# Shaping a minibinder against dCTP deaminase

The target is dCTP deaminase, dUMP-forming.

Target sequence: MILSGIEIKDRLDKDIIIKPYDEKYLNPNSYNLRLHDELIYYTNHVLDMKKKNETERTKIPEEGFTLQPNKLYLGRTLEYTETHNLVPMLEGRSSIGRLGLAIHITAGFGDVGFSGYWTLEIFCLQPVKIYPFVPICQIYYHTIEGKFNPYKNGKYQNNKDIQPSCLYKEFKE

Starting minibinder: SKEQEEDIDMLFANGMTVEQIMYLLEKLLRAGQEQLRENAAAGVPDDDPENVRSRTIVRNARSLLAIARGRQ

Structure prediction before any mutation:
């Protein structure tokens, strides 16, 4: 079952931590998370699954940054979250999709016990201007039944910054 | 296109599964289609910038979906 917005609020500082929290971002069944003011992008022309690919960092200025198609941008949420005994889910807001902008989340999606800032994987099908600190995605919570293995030692646990893909670690020896 | 195949390869190299890629592309496809349908109902001209953008979204989403399906 999905928690209502009232239930999300009632569980703040218990099973749910969202910091900073502002009630204006609370929805009937989710909470809007904002984009931070920095992006990184991969500088390699061709990405290699088996390598730590090189990145560059840039600031999102107050006047906006125009995302280009053909690039994968990485950002993070402004908010730090913790989720205990619940399944956290993130999705880009529907209004963003009408601009041809997609938000994907690899780390922490669906993992009970995930804590940290969320890394947002951002791509677009046509140029899109974005701004720092705008609501760009939403978090919602499923209840979980029975015994579970918490996400404690995952590649992305306690994330504090924008985290590029850790896929290459699966191929290390 | 070659660039679009590279875009799909980039998403895979980042660690996305084919199912995750298709989910996001299908969302974008539906968003573009819905915008075009709403504009048609409202009498918005075919050459309006919103229709041009929405057709670009639909065209690019379809092409990328075809590439992603071929990589399953």
């Amino acid at each position: 079952m999905i928690l209502s917005g009232i239930e999300i609020k009632d569980r703040l500082d218990k099973d749910i931590i969202i910091k900073p929290y502002d009630e204006k971002y609370l929805n009937p069944n989710s909470y809007n998370l904002r984009l931070h003011d920095e992006l990184i992008y991969y500088t390699n022309h061709v990405l290699d699954m088996k390598k730590k690919n090189e990145t560059e960092r840039t600031k999102i200025p107050e006047e906006g940054f125009t995302l280009q198609p053909n690039k994968l941008y990485l950002g993070r949420t402004l908010e730090y979250t913790e989720t205990h005994n619940l399944v956290p889910m993130l999705e880009g807001r529907s209004s963003i999709g009408r601009l041809g902008l997609a938000i994907h989340i690899t780390a922490g999606f669906g993992d009970v016990g995930f804590s940290g800032y969320w890394t947002l994987e951002i791509f677009c099908l046509q140029p899109v201007k974005i701004y720092p600190f705008v609501p760009i995605c939403q978090i919602y919570y499923h209840t979980i039944e029975g015994k579970f293995n918490p996400y404690k030692n995952g590649k992305y646990q306690n994330n504090k910054d924008i985290q590029p893909s850790c896929l290459y670690k699966e191929f290390k020896e | 296109s070659k660039e679009q195949e590279e875009d799909i390869d980039m998403l895979f190299a980042n660690g996305m599964t084919v199912e995750q890629i298709m989910y996001l592309l299908e969302k974008l496809l539906r968003a573009g289609q819905e915008q075009l349908r709403e504009n048609a109902a409202a009498g918005v001209p075919d050459d309006d910038p919103e229709n041009v953008r929405s057709r670009t979204i639909v065209r690019n989403a379809r092409s990328l979906l075809a590439i992603a399906r071929g990589r399953q």

All structures and outcomes below come from a computational model, so they are plausible predictions that no experiment has checked.

## The binder's second helix

Problem: Binder L25 rests against target F123. What does the mutation L25Y do?

Solution: Predicted affinity falls sharply, and the model cannot place the binder reliably. Tyrosine is probably too bulky or too polar for the space leucine fills.

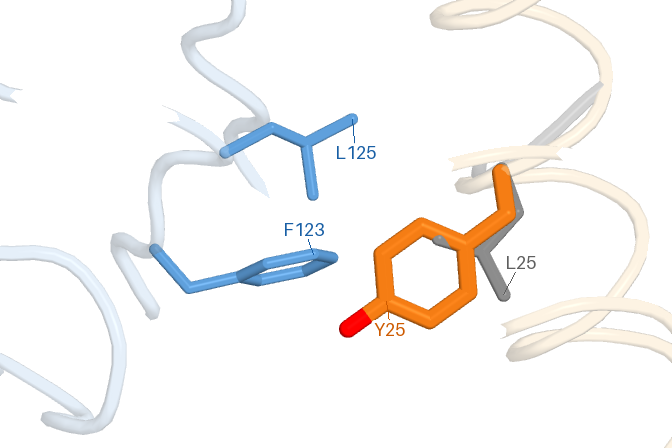
L25Y laid onto the starting pose near target F123 and L125, with the old side chain gray, the new one orange and target residues blue. Here and below, any dashes link polar atoms that lie close in one sampled model; the description keeps to bonds found in a majority of the models.

Problem: Binder E34 forms a salt bridge with target R98. How does E34W fare?

Solution: This candidate is predicted to bind far worse. No dependable pose emerges, perhaps because the large indole ring fits poorly beside the arginine.

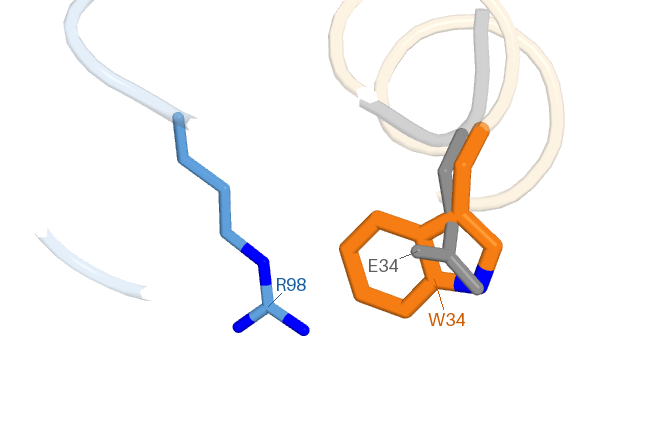
E34W beside target R98.

Problem: Binder V18, near the start of the second helix, has no lasting contact with the target. Does V18P matter?

Solution: Predicted affinity is about the same. Proline also stays clear of the target, and a helix's first turn often tolerates it. Ties are not carried forward, so the starting design remains the parent sequence.

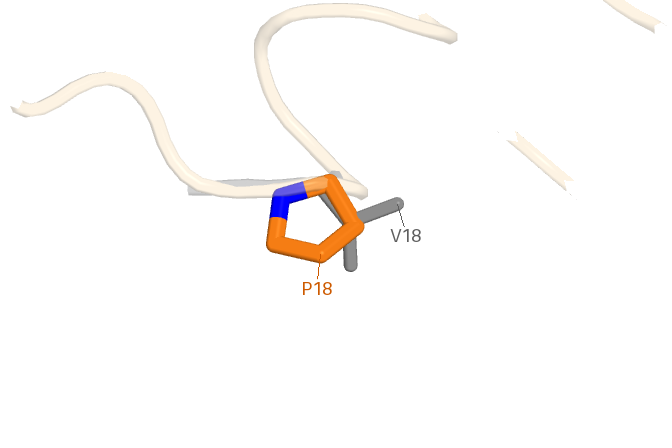
V18P, with no target residue near enough to show.

## Around target Y42 and G100

Problem: Binder N14, in the first helix, hydrogen-bonds to target Y42 and E121, touches L72 and makes a backbone hydrogen bond to S165. What happens with N14A?

Solution: Predicted affinity rises, and N14A enters the parent sequence. Alanine keeps only the backbone bond, while binder E3, D7 and M10 gain contacts with target N70. The smaller residue may let the helix settle better, and asparagine's hydrogen bonds may not have repaid the cost of shedding water.

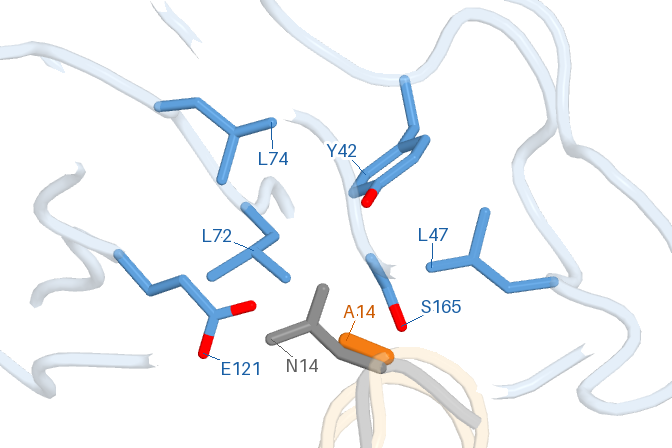
N14A among target Y42, L72, E121 and S165.

Problem: Binder L28, in the second helix, nestles among target G97, G100, L101, A102 and L125. How does L28Y compare?

Solution: It is far inferior by the score, with no reliable placement on the target. Glycines allow a close approach to the target's backbone, which probably leaves too little room for tyrosine.

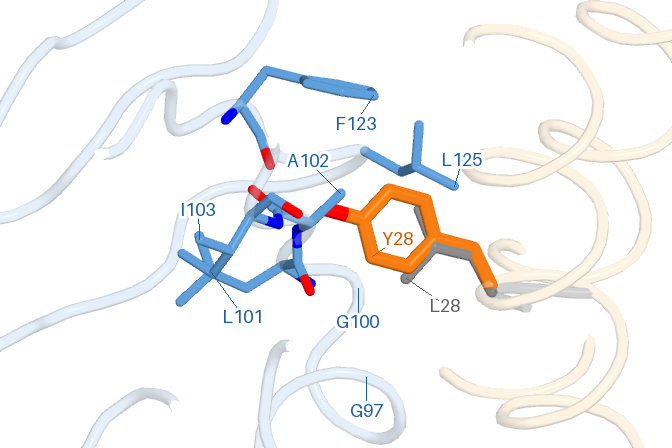
L28Y laid onto the parent pose near target G97, G100, A102 and L125.

Problem: Binder A14 makes just its backbone hydrogen bond to target S165. What follows from A14F?

Solution: The mutation is predicted to impair binding greatly. The ring touches target Y42, L72, L74, E121 and S165, but binder D7 loses its hydrogen bond to target N70, and binder M16 leaves target E121. Bulk here may wedge the helix out of position, despite the added local contacts.

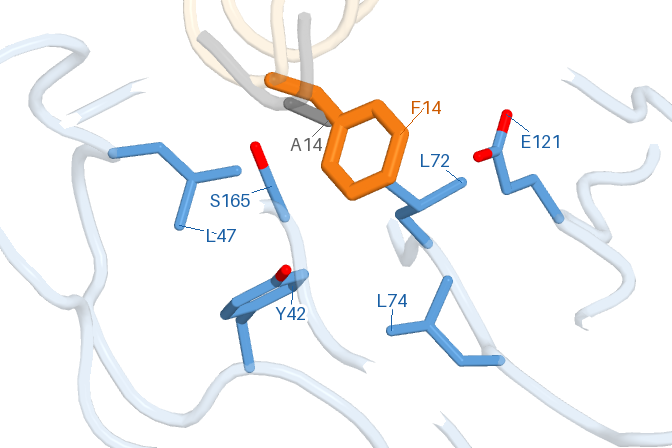
A14F among target Y42, L72, L74, E121 and S165.

## Beside target Q126

Problem: Binder R53, in the third helix, lies against target Q126. What is the effect of R53M?

Solution: Predicted affinity drops steeply, and the binder's position becomes uncertain. Arginine's charge or reach may matter, though its contact with Q126 hardly explains so large a loss.

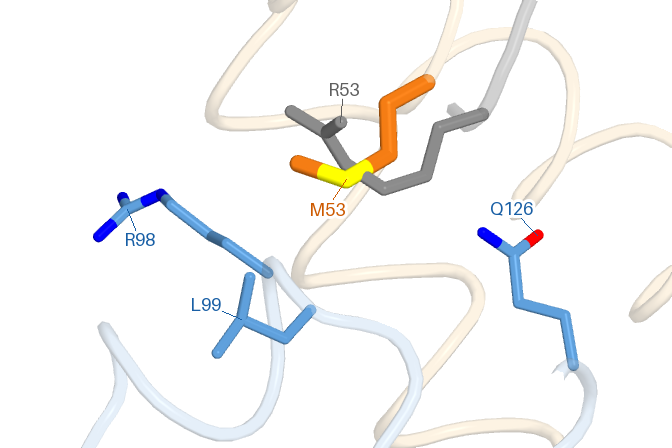
R53M near target R98, L99 and Q126.

Problem: What if that same arginine beside target Q126 becomes histidine, in R53H?

Solution: The candidate is predicted to bind worse. Yet histidine hydrogen-bonds to target Q126 and the backbone of R98, and touches L99 and Q126, while binder T56 also reaches target Q126. These contacts do not explain the decline, but both replacements remove a positive charge that may be useful.

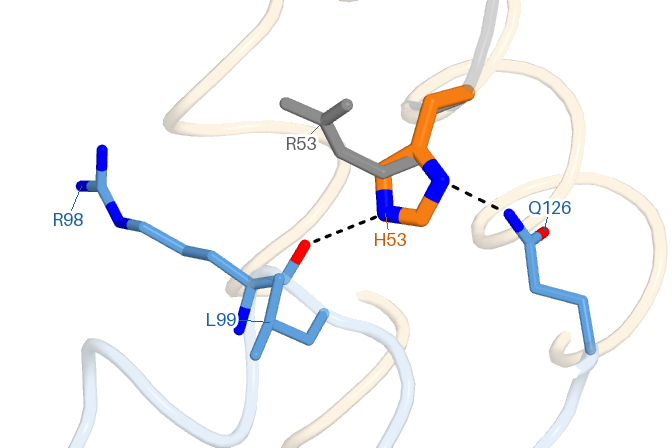
R53H near target R98, L99 and Q126.

## The target's H104, F123 and L125 surface

Problem: Binder L24, in the second helix, sits against target H104 and F123. What does L24E change?

Solution: Predicted affinity holds roughly level. Glutamate touches the same residues, presumably through its carbon stem, so leucine seems dispensable. Elsewhere, target N70 loses its contact with binder E3 and its hydrogen bond to D7, and binder M16 parts from target E121.

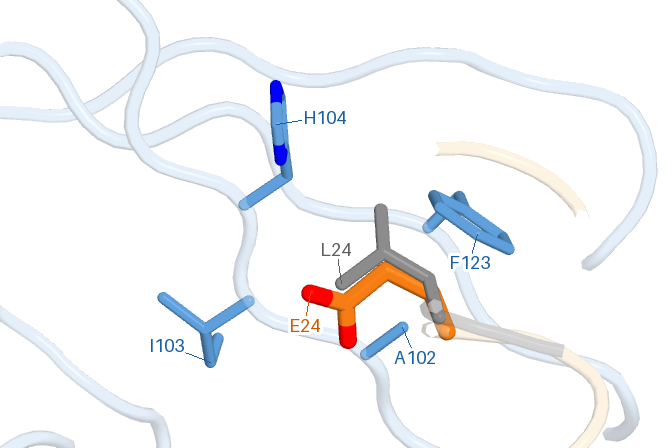
L24E beside target H104 and F123.

Problem: Binder A61, in the third helix, only grazes target L125. How does A61L turn out?

Solution: By the score it is far inferior, and no convincing complex forms. Leucine may crowd either the interface or the binder's own helices.

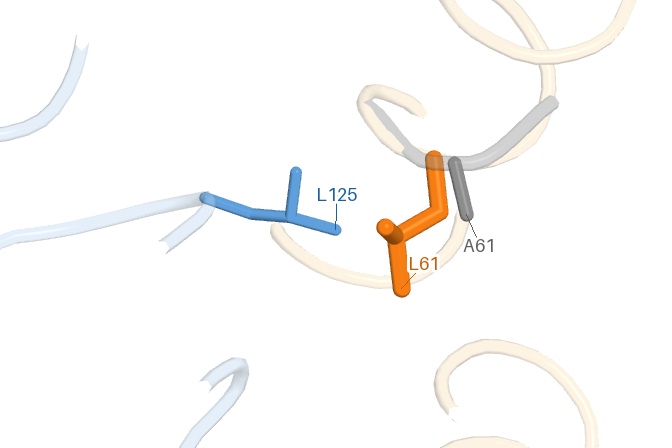
A61L laid onto the parent pose beside target L125.

Problem: Binder L64, a turn farther along, also just brushes target L125. What about L64W?

Solution: It is predicted to bind about equally well. Tryptophan lies against target F123 and L125, and binder Q20 gains a hydrogen bond to target H104, but binder E3 and D7 lose their hold on target N70. The gains and losses may cancel.

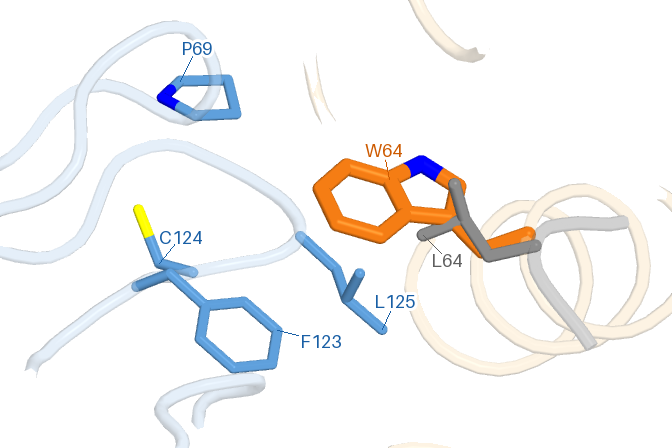
L64W near target P69, F123, C124 and L125.

Problem: Binder L24 still contacts target H104 and F123 in the parent sequence. What does L24H change?

Solution: This mutation is predicted to improve binding, and it is carried forward with N14A. Histidine keeps both contacts, reaches target A102 and hydrogen-bonds to H104. Binder M16 also meets target F123, while binder E3 and D7 slip from target N70. A ring that both packs and hydrogen-bonds probably suits this partly polar patch better than leucine or glutamate, which only pack here.

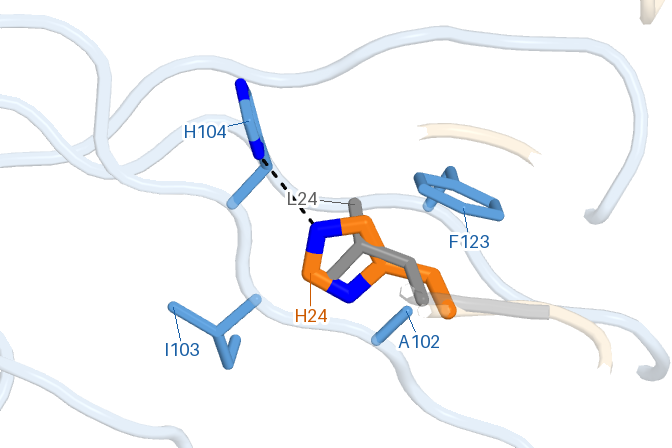
L24H beside target A102, H104 and F123.

## From target E91 to G100

Problem: Binder K27, in the second helix, forms a salt bridge with target E91. Where does K27M lead?

Solution: Predicted affinity falls a long way, leaving no trustworthy pose. Methionine is similar to lysine in shape but uncharged, which suggests that the charge matters.

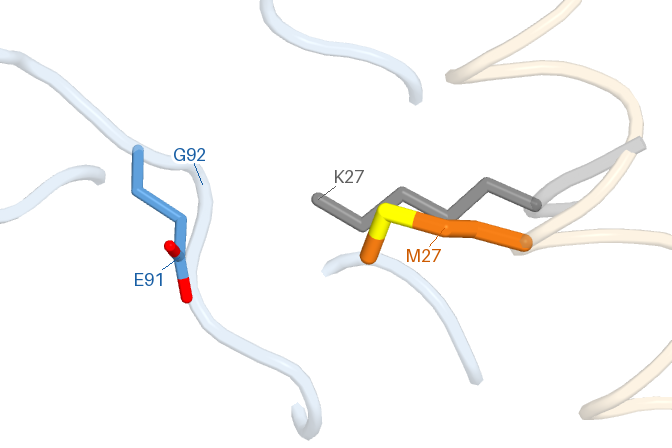
K27M near target E91 and G92.

Problem: Binder L28 now contacts target G97, G100, A102 and L125. How does L28I compare?

Solution: The two are about even by the score, so leucine stays. Isoleucine trades target G97 for L101, and binder L25, N60 and L64 settle against target L125, while binder A14 loses its backbone bond to target S165. Taken with L28Y, this suggests a site sized for a medium aliphatic side chain.

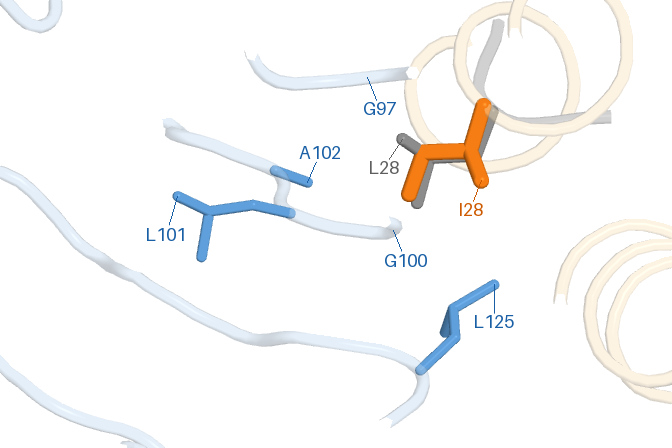
L28I among target G97, G100, L101, A102 and L125.

Problem: In the current parent sequence, binder E34 makes only glancing contact with target R98. Does E34D make a difference?

Solution: Predicted binding is essentially unchanged. Aspartate also just skims the arginine, so shortening the side chain probably gives up little.

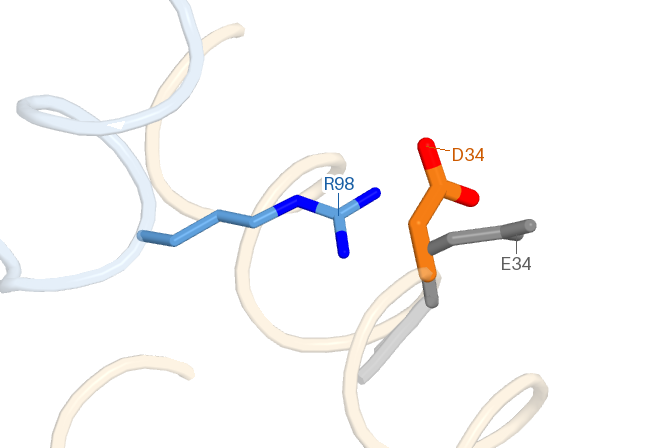
E34D beside target R98.

## The target's N70 loop, R98 and L125

Problem: Binder D7, in the first helix, now scarcely reaches target P69 and N70. What happens with D7F?

Solution: The candidate is predicted to bind better, and D7F joins the parent sequence. Phenylalanine lies against target N70, K71 and F123, probably covering surface that a short, charged residue could not. Binder L11 and Q35 gain packing against target L72 and R98, respectively. Meanwhile binder M10 leaves target K71, binder M16 leaves target F123, and binder Y23 loses its hydrogen bond to target E91.

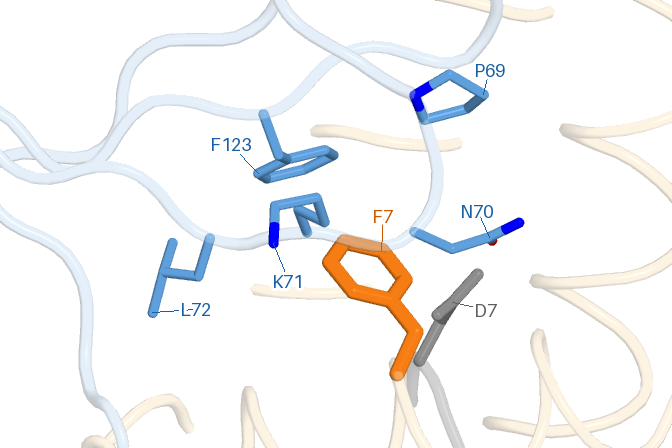
D7F near target P69, N70, K71 and F123.

Problem: Binder E34 once again forms a salt bridge with target R98. How does E34Q fare?

Solution: Predicted affinity hardly moves, although glutamine makes only marginal contact with the arginine. The salt bridge thus appears optional, and the E34W penalty more likely reflects tryptophan's size or hydrophobicity than the lost charge.

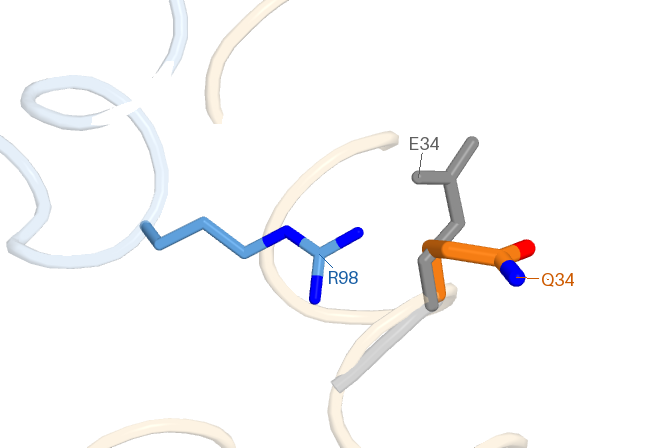
E34Q beside target R98.

Problem: Binder L64 remains at the edge of contact with target L125. What does L64F do?

Solution: It is about level by the score and is not kept. Phenylalanine rests on target L125, while target E91 regains a hydrogen bond from binder Y23 and a salt bridge from binder K27. As with tryptophan, extra contact here seems to bring little net benefit.

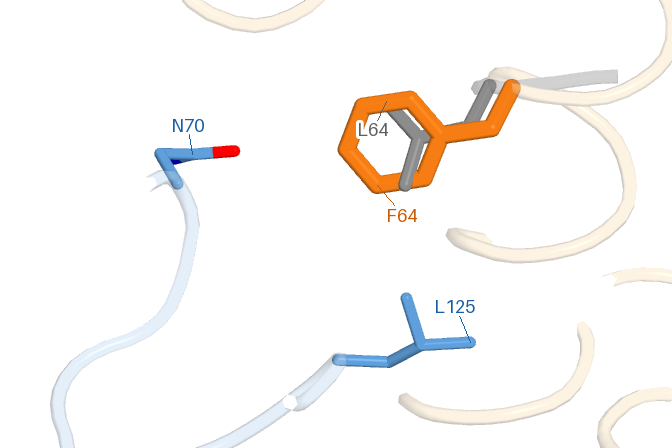
L64F near target N70 and L125.

## What this target wants from a binder

The best candidate in the series carries D7F, N14A and L24H. It is predicted to bind far better than the starting design, and its interface is modelled with confidence.

Final sequence: SKEQEEFIDMLFAAGMTVEQIMYHLEKLLRAGQEQLRENAAAGVPDDDPENVRSRTIVRNARSLLAIARGRQ

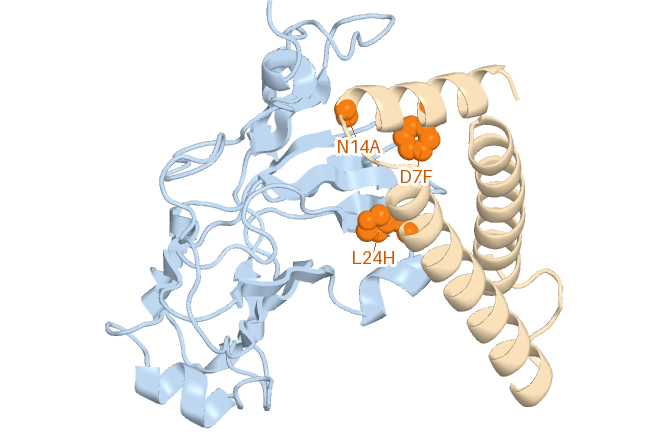
The final complex, with the target pale blue, the binder pale orange and side chains that differ from the start as orange spheres.

On the binder's first helix, the predictions favor phenylalanine at position 7, against target N70, K71 and F123, and a small residue at 14. On the second, they favor histidine at 24 to pair with target H104, leucine over tyrosine at 25, and leucine or isoleucine at 28 against target G100 and A102. They also favor keeping binder K27 and R53 positively charged, although the lysine's salt bridge is not present in every model, including the final one.

Other contacts support the modelled interface but go untested by mutation. Binder M10 and A13 cover target L47, binder Q35 and E38 make polar contacts with target R98, binder I57 sits against target L99, G100 and Q126, and binder N60 hydrogen-bonds to the backbone of target L125.

The binder has some freedom at position 18, which accepts proline, at 34, which accepts aspartate or glutamine, and at 64, which accepts large aromatic rings. The predictions argue most consistently against added bulk at positions 14, 25, 28, 34 and 61.